Designing a nanobody against TusB

The starting design is a 116-residue nanobody that sits with all three CDR loops against its target, the TusB protein from Vibrionaceae. Nothing here is measured: the structures are computer predictions, and each effect on binding is a computed judgement of the modelled interface.

Target sequence: MLHIVKSLNKLDLALQYRLNGDDILLVESATYAGNPKYYRHALLKRVLDNVFLLEEDVIARGILNLISDHISLISFDDFVELTAKHAQSISW

Starting nanobody: EVQLVESGGGLVQAGGSLGLSCSASGLSPPFRLMGWYRQAPGKQREFVARISLFGSTDYADTVKGRFTISRDNAKNTVYLQMNSLKPEDTAVYYCSSSRSVYDEYWGQGTLVTVSS

A model of the two together, with the target as the first chain:
Amino acid sequence: MLHIVKSLNKLDLALQYRLNGDDILLVESATYAGNPKYYRHALLKRVLDNVFLLEEDVIARGILNLISDHISLISFDDFVELTAKHAQSISW
Amino acid sequence: EVQLVESGGGLVQAGGSLGLSCSASGLSPPFRLMGWYRQAPGKQREFVARISLFGSTDYADTVKGRFTISRDNAKNTVYLQMNSLKPEDTAVYYCSSSRSVYDEYWGQGTLVTVSS
Repeated sequence: MLHIVKSLNKLDLALQYRLNGDDILLVESATYAGNPKYYRHALLKRVLDNVFLLEEDVIARGILNLISDHISLISFDDFVELTAKHAQSISW
Repeated sequence: EVQLVESGGGLVQAGGSLGLSCSASGLSPPFRLMGWYRQAPGKQREFVARISLFGSTDYADTVKGRFTISRDNAKNTVYLQMNSLKPEDTAVYYCSSSRSVYDEYWGQGTLVTVSS
């Protein structure tokens, strides 16, 4: 399952419902969670291989310089590929 | 500092095979896009192959069917298996990698020489 997280206040809940093999895509304001200075950033550390940030949103918000080197950025084209990988998607 | 290190280059007879690898170090991101370019003496650098984070591949028409790109995301390593090599494949092969549209990294290159 793909979890599409749109806001920071839903990240904790999405992580609680995540099963092994699920991917998490952070979009819109939730992309700020990729910043190591975000106080809940540590929630991502055990799932880093499955967490992705939409590059277009990161760039549009001007935060590219702030994003951890350990978190993958993906384009809209990669997003299409990621949704095709999973049978279902859920938005948060 | 991100560093890309190519290996596997050398001299090979036409019709032979050679495997290249490229390891990325200095940062621990899964690079979004990894690929290979090559430059023969007196020519412009040209695209050879690339592979997305999720495994989608793209090849130059001149190598399609002979070369295979693959990657190991756990090791941040990209591979190029080159089969049915021709003298025209003689070039310095460069590894490339990017995390974003603004971040592109290049290796120093490894020489592949294909003798007739």

Residues are numbered sequentially along each chain, not by an antibody scheme. In CDR1, L27, S28 and P29 rest against a target loop at D69 and H70, while R32 lies on target I74 and forms a salt bridge with D78. In CDR2, L53 touches target F52, F54 nestles among target F52, I74, D78, E81 and L82, and S52 and S56 hydrogen-bond to target E81. In CDR3, R99 reaches the target loop around D69, V101 meets target E55, and Y102 covers target I59 and L64. This design is the first lead, and each candidate is made from and compared with the current lead.

1. What does P29L do in CDR1? The candidate is predicted to bind more weakly, so the starting design stays. Proline rests against target D69, whereas with leucine the nanobody has no reliable placement. The longer side chain may be too bulky this close to the target loop.

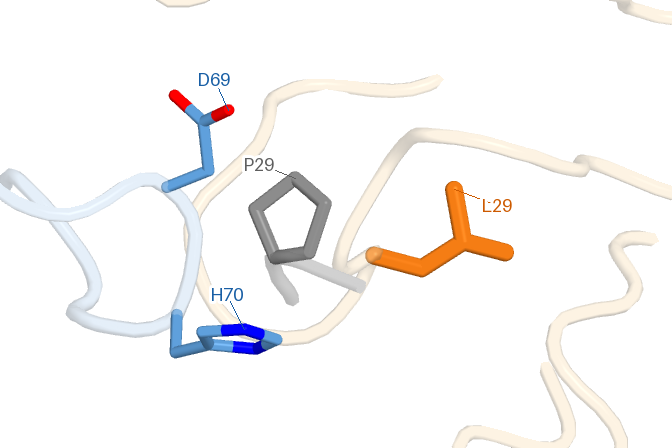
P29L laid onto the earlier design's pose, with the old side chain gray, the new one orange and target D69 and H70 blue. The close-ups each come from a single predicted structure, whose polar contacts are dashed; the text counts only contacts that most of the models share.

2. What about P29A at the same position? Predicted binding is stronger, and this becomes the current lead. Where proline only leans on target D69, alanine makes a backbone-to-backbone hydrogen bond with it and touches H70 and I71. Binder S28 gains a backbone bond to D69 too, and binder R32 adds a salt bridge to target E55 while losing its packing against D78. Alanine is small and has the backbone NH that proline lacks, which probably lets the two loops pair closely.

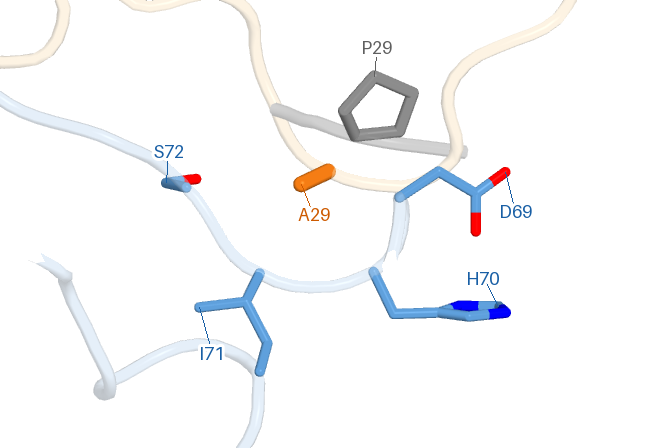
P29A beside target D69, H70, I71 and S72.

3. How does F54Y in CDR2 fare? It is predicted to bind far more weakly and is dropped. Phenylalanine fits among target F52, I74, D78, E81 and L82, but the tyrosine version cannot be placed with confidence. The only addition is a hydroxyl, which suggests a snug site with no room or partner for a polar tip.

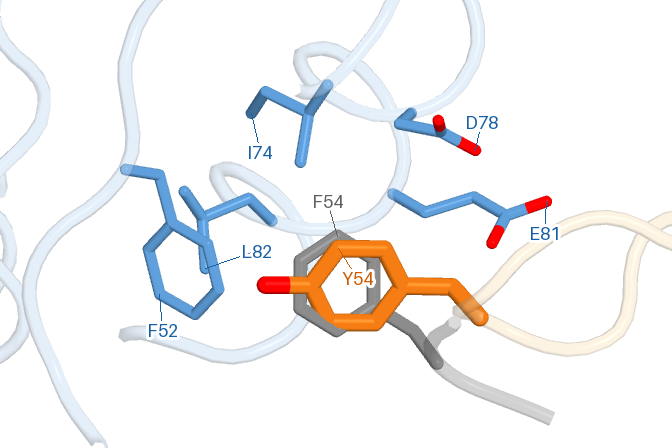
F54Y among target F52, I74, D78, E81 and L82.

4. What follows from R99L in CDR3? Predicted binding is much weaker, and arginine stays. In the current lead it hydrogen-bonds to the backbone of target I67 and S68 and lies against L73. A leucine side chain cannot donate such bonds, a likely reason why no dependable binding arrangement emerges.

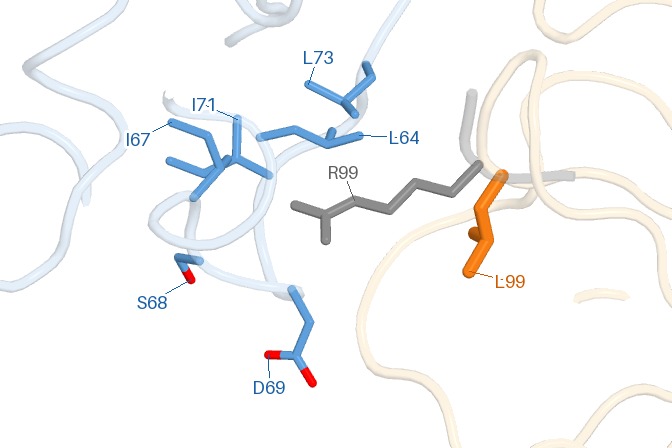
R99L with target L64, I67, S68, D69, I71 and L73.

5. Does R32T in CDR1 make a difference? Yes, the candidate is predicted to bind more weakly and is set aside. Arginine forms salt bridges with target E55 and D78 and rests on I74, while with threonine the complex is uncertain. A short, neutral side chain presumably cannot reach or complement these acidic residues.

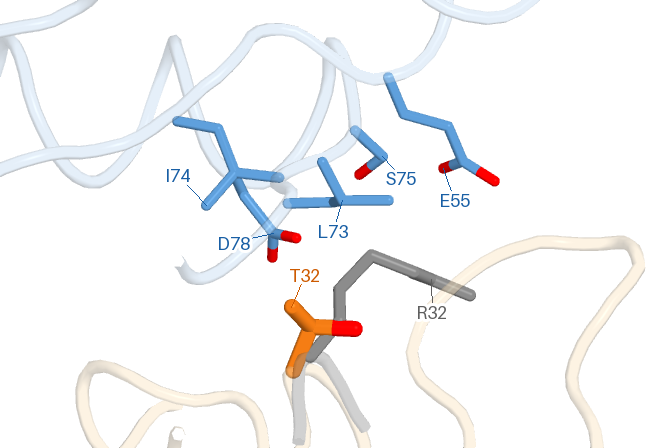
R32T near target E55, L73, I74, S75 and D78.

6. What happens with S52W in CDR2? Binding is predicted to weaken, so the current lead stands. The binder's serine hydrogen-bonds to target E81, and with tryptophan the model settles on no trustworthy position for the nanobody. Either the missing hydroxyl or the bulk of the rings could be responsible.

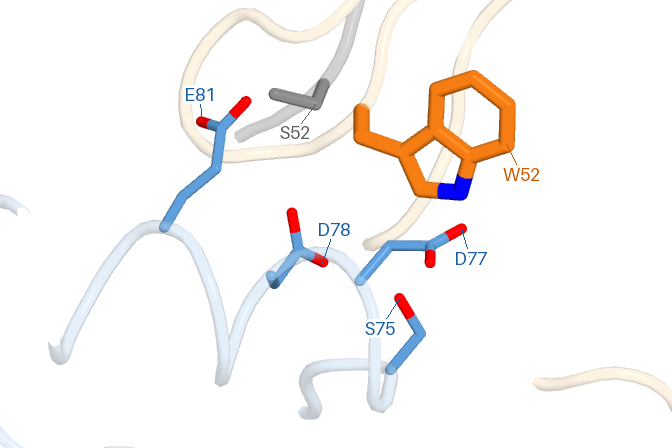
S52W near target S75, D77, D78 and E81.

7. Where does Y102N in CDR3 leave the design? Predicted binding is about the same, and the substitution is not adopted. Tyrosine lies against target I59, whereas asparagine only grazes I59 and L64. Binder R32 also loses its salt bridge to target D78. Neither that bridge nor the aromatic ring appears essential.

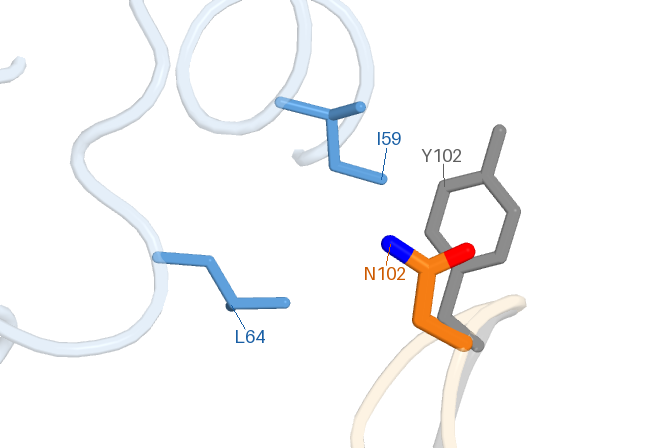
Y102N beside target I59 and L64.

8. What comes of A29L/F54L/V101Y, one substitution in each CDR? The combination is predicted to bind far more weakly, and none of it is kept. In the current lead, A29 pairs with the backbone of target D69, F54 fills the site around target I74 and L82, and the backbone of V101 bonds to target E55. The candidate has no reliable placement to compare. The earlier P29L result casts suspicion on leucine at 29, but the three effects cannot be separated.

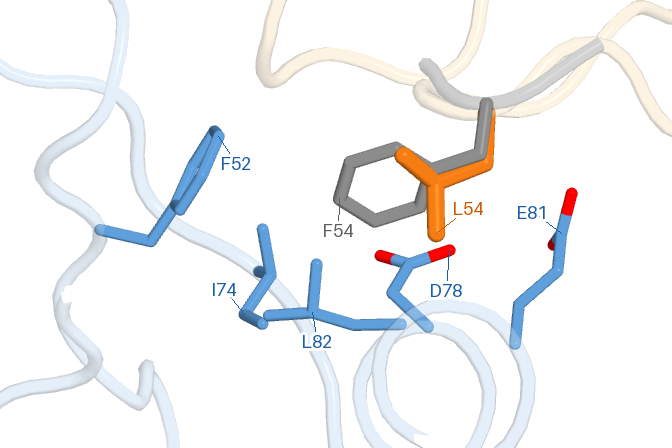
F54L laid onto the earlier design's pose, with target F52, I74, D78, E81 and L82.

9. Does L53I, an exchange of isomers in CDR2, matter? It does: the candidate is predicted to bind more tightly and becomes the current lead, carrying P29A/L53I. Both side chains rest on target F52, so the contacts do not explain the gain. Isoleucine branches closer to the backbone and may fit the surface better or steady the loop.

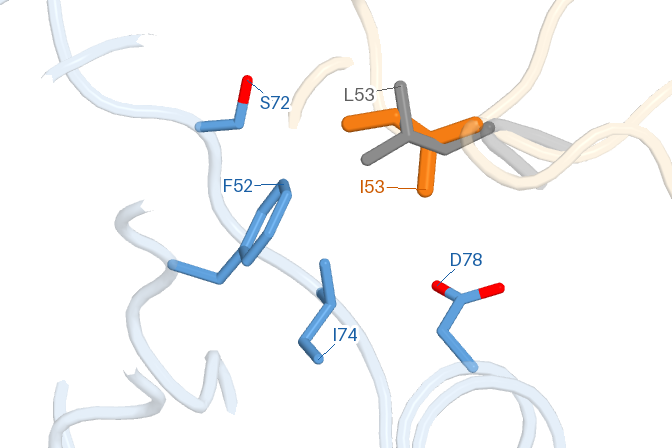
L53I with target F52, S72, I74 and D78.

10. How does S28T/I53L/V101R compare? Its predicted binding is weaker, and the current lead is unchanged. T28 keeps the backbone bond to target D69 and the contact with H70, but no longer packs against D69. L53 still touches target F52, and R101 keeps the backbone bond to target E55 while adding contact with I59. Undoing the favorable L53I is a plausible cause, though the other substitutions may contribute.

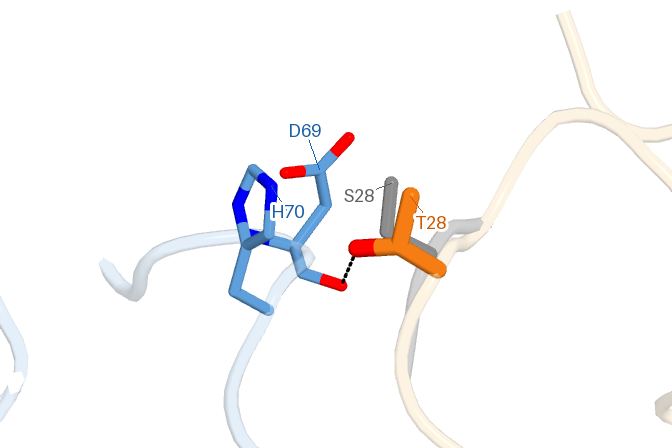
S28T beside target D69 and H70.

11. What is the effect of R32K in CDR1? The nanobody is predicted to bind more tightly, so lysine joins the current lead. Just before this change, arginine forms a salt bridge with target E55 and lies along L73, I74 and S75. Lysine keeps the bridge and packs against E55, L73 and I74, while binder R99 loses its bond to the backbone of target S68. Taken with R32T, this suggests that a long, positive side chain matters here and that the slimmer lysine fits better against E55.

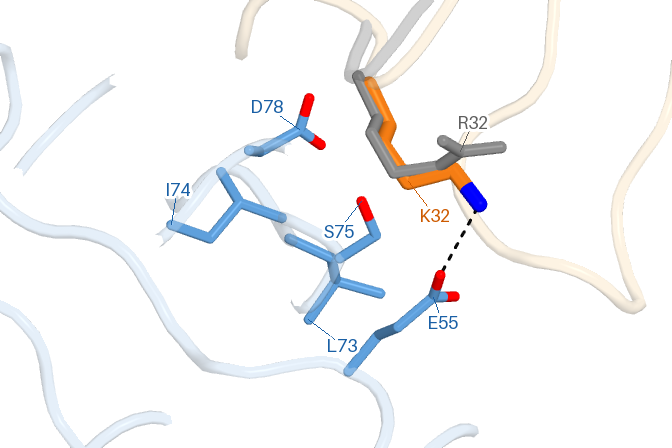
R32K near target E55, L73, I74, S75 and D78.

12. And L27I/S28T/S98Q, spanning CDR1 and CDR3? Predicted binding is stronger, and all three substitutions are carried forward. I27 rests on target D69 as leucine does. T28, like serine, bonds to the backbone of D69 and touches target H70, but it adds a hydrogen bond to H70. Binder position 98 makes no consistent target contact before or after. The new bond could explain the gain, but S28T is not tested alone and also appears in candidate 10, so it cannot take the credit.

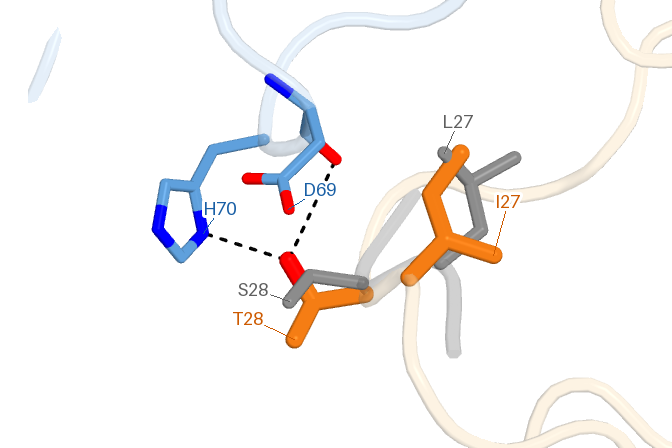
S28T and L27I beside target D69 and H70.

13. What does F54V do in CDR2? Predicted binding is far weaker, and phenylalanine stays. Valine still touches target D78 and E81 but loses F52, I74 and L82, the hydrophobic part of the site. Binder S52 shifts its hydrogen bond from target E81 to D78, binder S56 loses its backbone bond to E81, and binder V101 gains packing against target E55. Valine seems too short for the site, and together with F54Y this points to a need for both reach and a nonpolar tip.

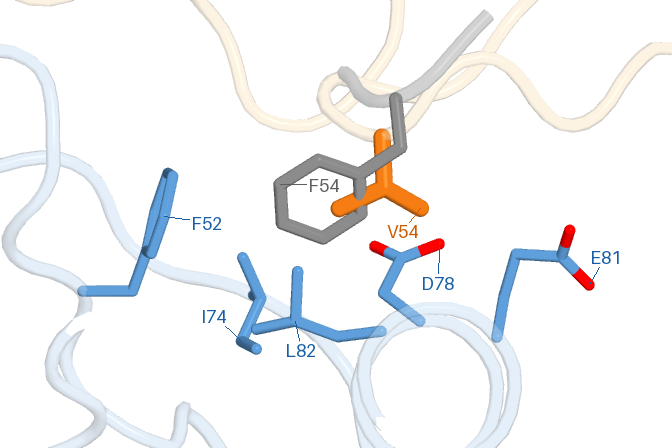
F54V among target F52, I74, D78, E81 and L82.

14. How does the neighboring substitution I53V turn out? This candidate is predicted to bind more weakly and is not kept. Isoleucine in the current lead rests on target F52 and I74, which valine only brushes. Binder A29 also loses contact with target S72, and binder K32 with target L73. Valine has the same branching but one carbon fewer, so branching alone is apparently not enough without the reach.

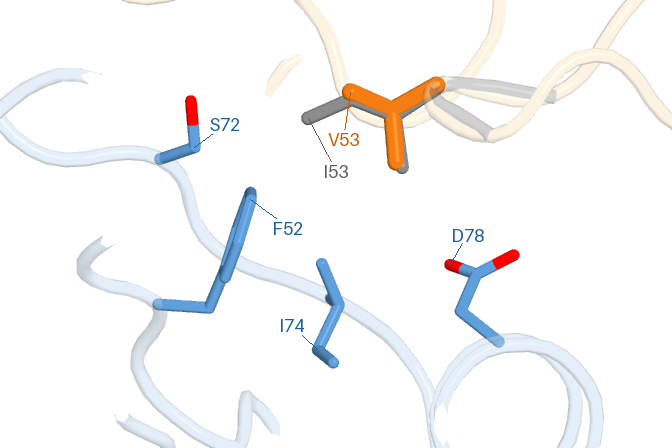
I53V with target F52, S72, I74 and D78.

15. What changes with D103L in CDR3? Predicted binding stays roughly level, and aspartate is retained. Leucine settles against target L64, which aspartate scarcely reaches. Meanwhile binder R99 trades its bond to the backbone of target I67 for bonds to those of S68 and I71, and binder S56 loses its backbone bond to target E81. The gains and losses may offset each other.

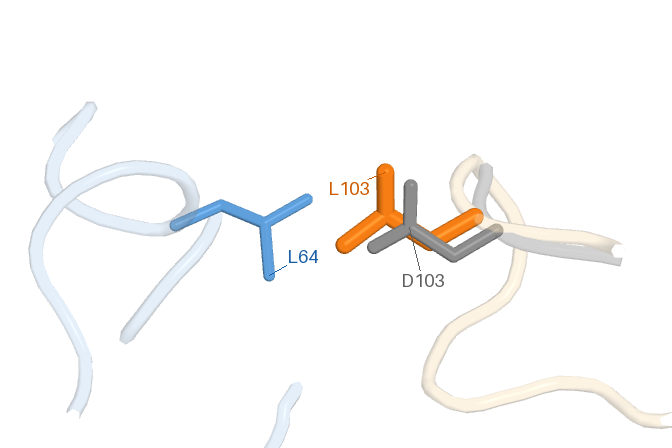
D103L beside target L64.

16. How does the design respond to Y102M in CDR3? It is predicted to bind about as tightly as before, so tyrosine remains. Methionine covers target I59 and L64 just as tyrosine does. A flexible, nonpolar chain suits that patch, but since asparagine also makes little difference, this side chain probably contributes only modestly.

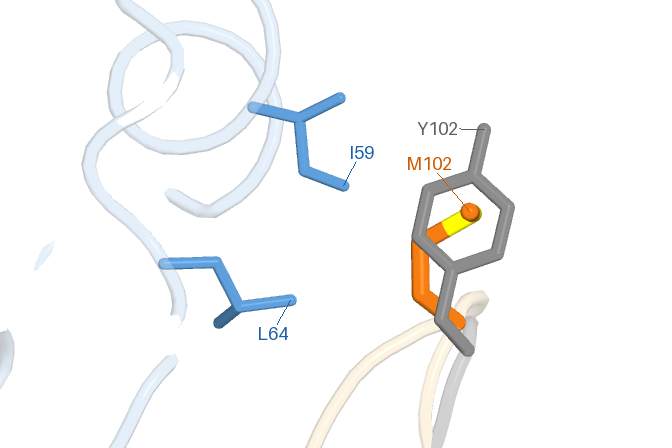
Y102M beside target I59 and L64.

The best design overall is candidate 12, which carries L27I/S28T/P29A/R32K/L53I/S98Q. It is predicted to bind far more tightly than the starting nanobody, and its interface is modelled with confidence.

Final nanobody: EVQLVESGGGLVQAGGSLGLSCSASGITAPFKLMGWYRQAPGKQREFVARISIFGSTDYADTVKGRFTISRDNAKNTVYLQMNSLKPEDTAVYYCSSQRSVYDEYWGQGTLVTVSS

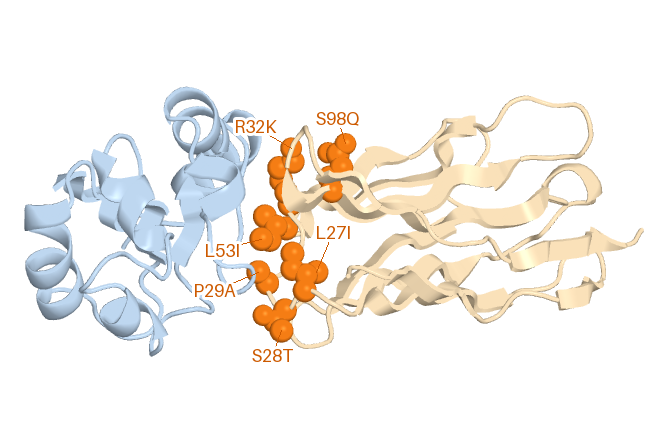
The whole final complex, with the target pale blue, the binder pale orange and the side chains that differ from the start as orange spheres.

So what does TusB want from a binder? In CDR1, the predictions favor a small residue at 29, alanine here, whose backbone can pair with target D69. At 32 they favor a positive charge that reaches target E55, with lysine ahead of arginine. I27, T28 and the CDR3 residue Q98 are supported only as a group.

In CDR2, they favor isoleucine at 53 and phenylalanine at 54 on the hydrophobic surface formed by target F52, I74 and L82, with a small hydrogen-bonding serine at binder 52 facing target E81. In CDR3, they favor arginine at 99 to bond with the target loop's backbone, while 102 and 103 tolerate the substitutions tried.

The predictions argue most strongly against shrinking binder F54, giving it a hydroxyl, or replacing R99 with leucine. They also disfavor leucine at binder position 29, tryptophan at 52, and shortening 32 to threonine or 53 to valine.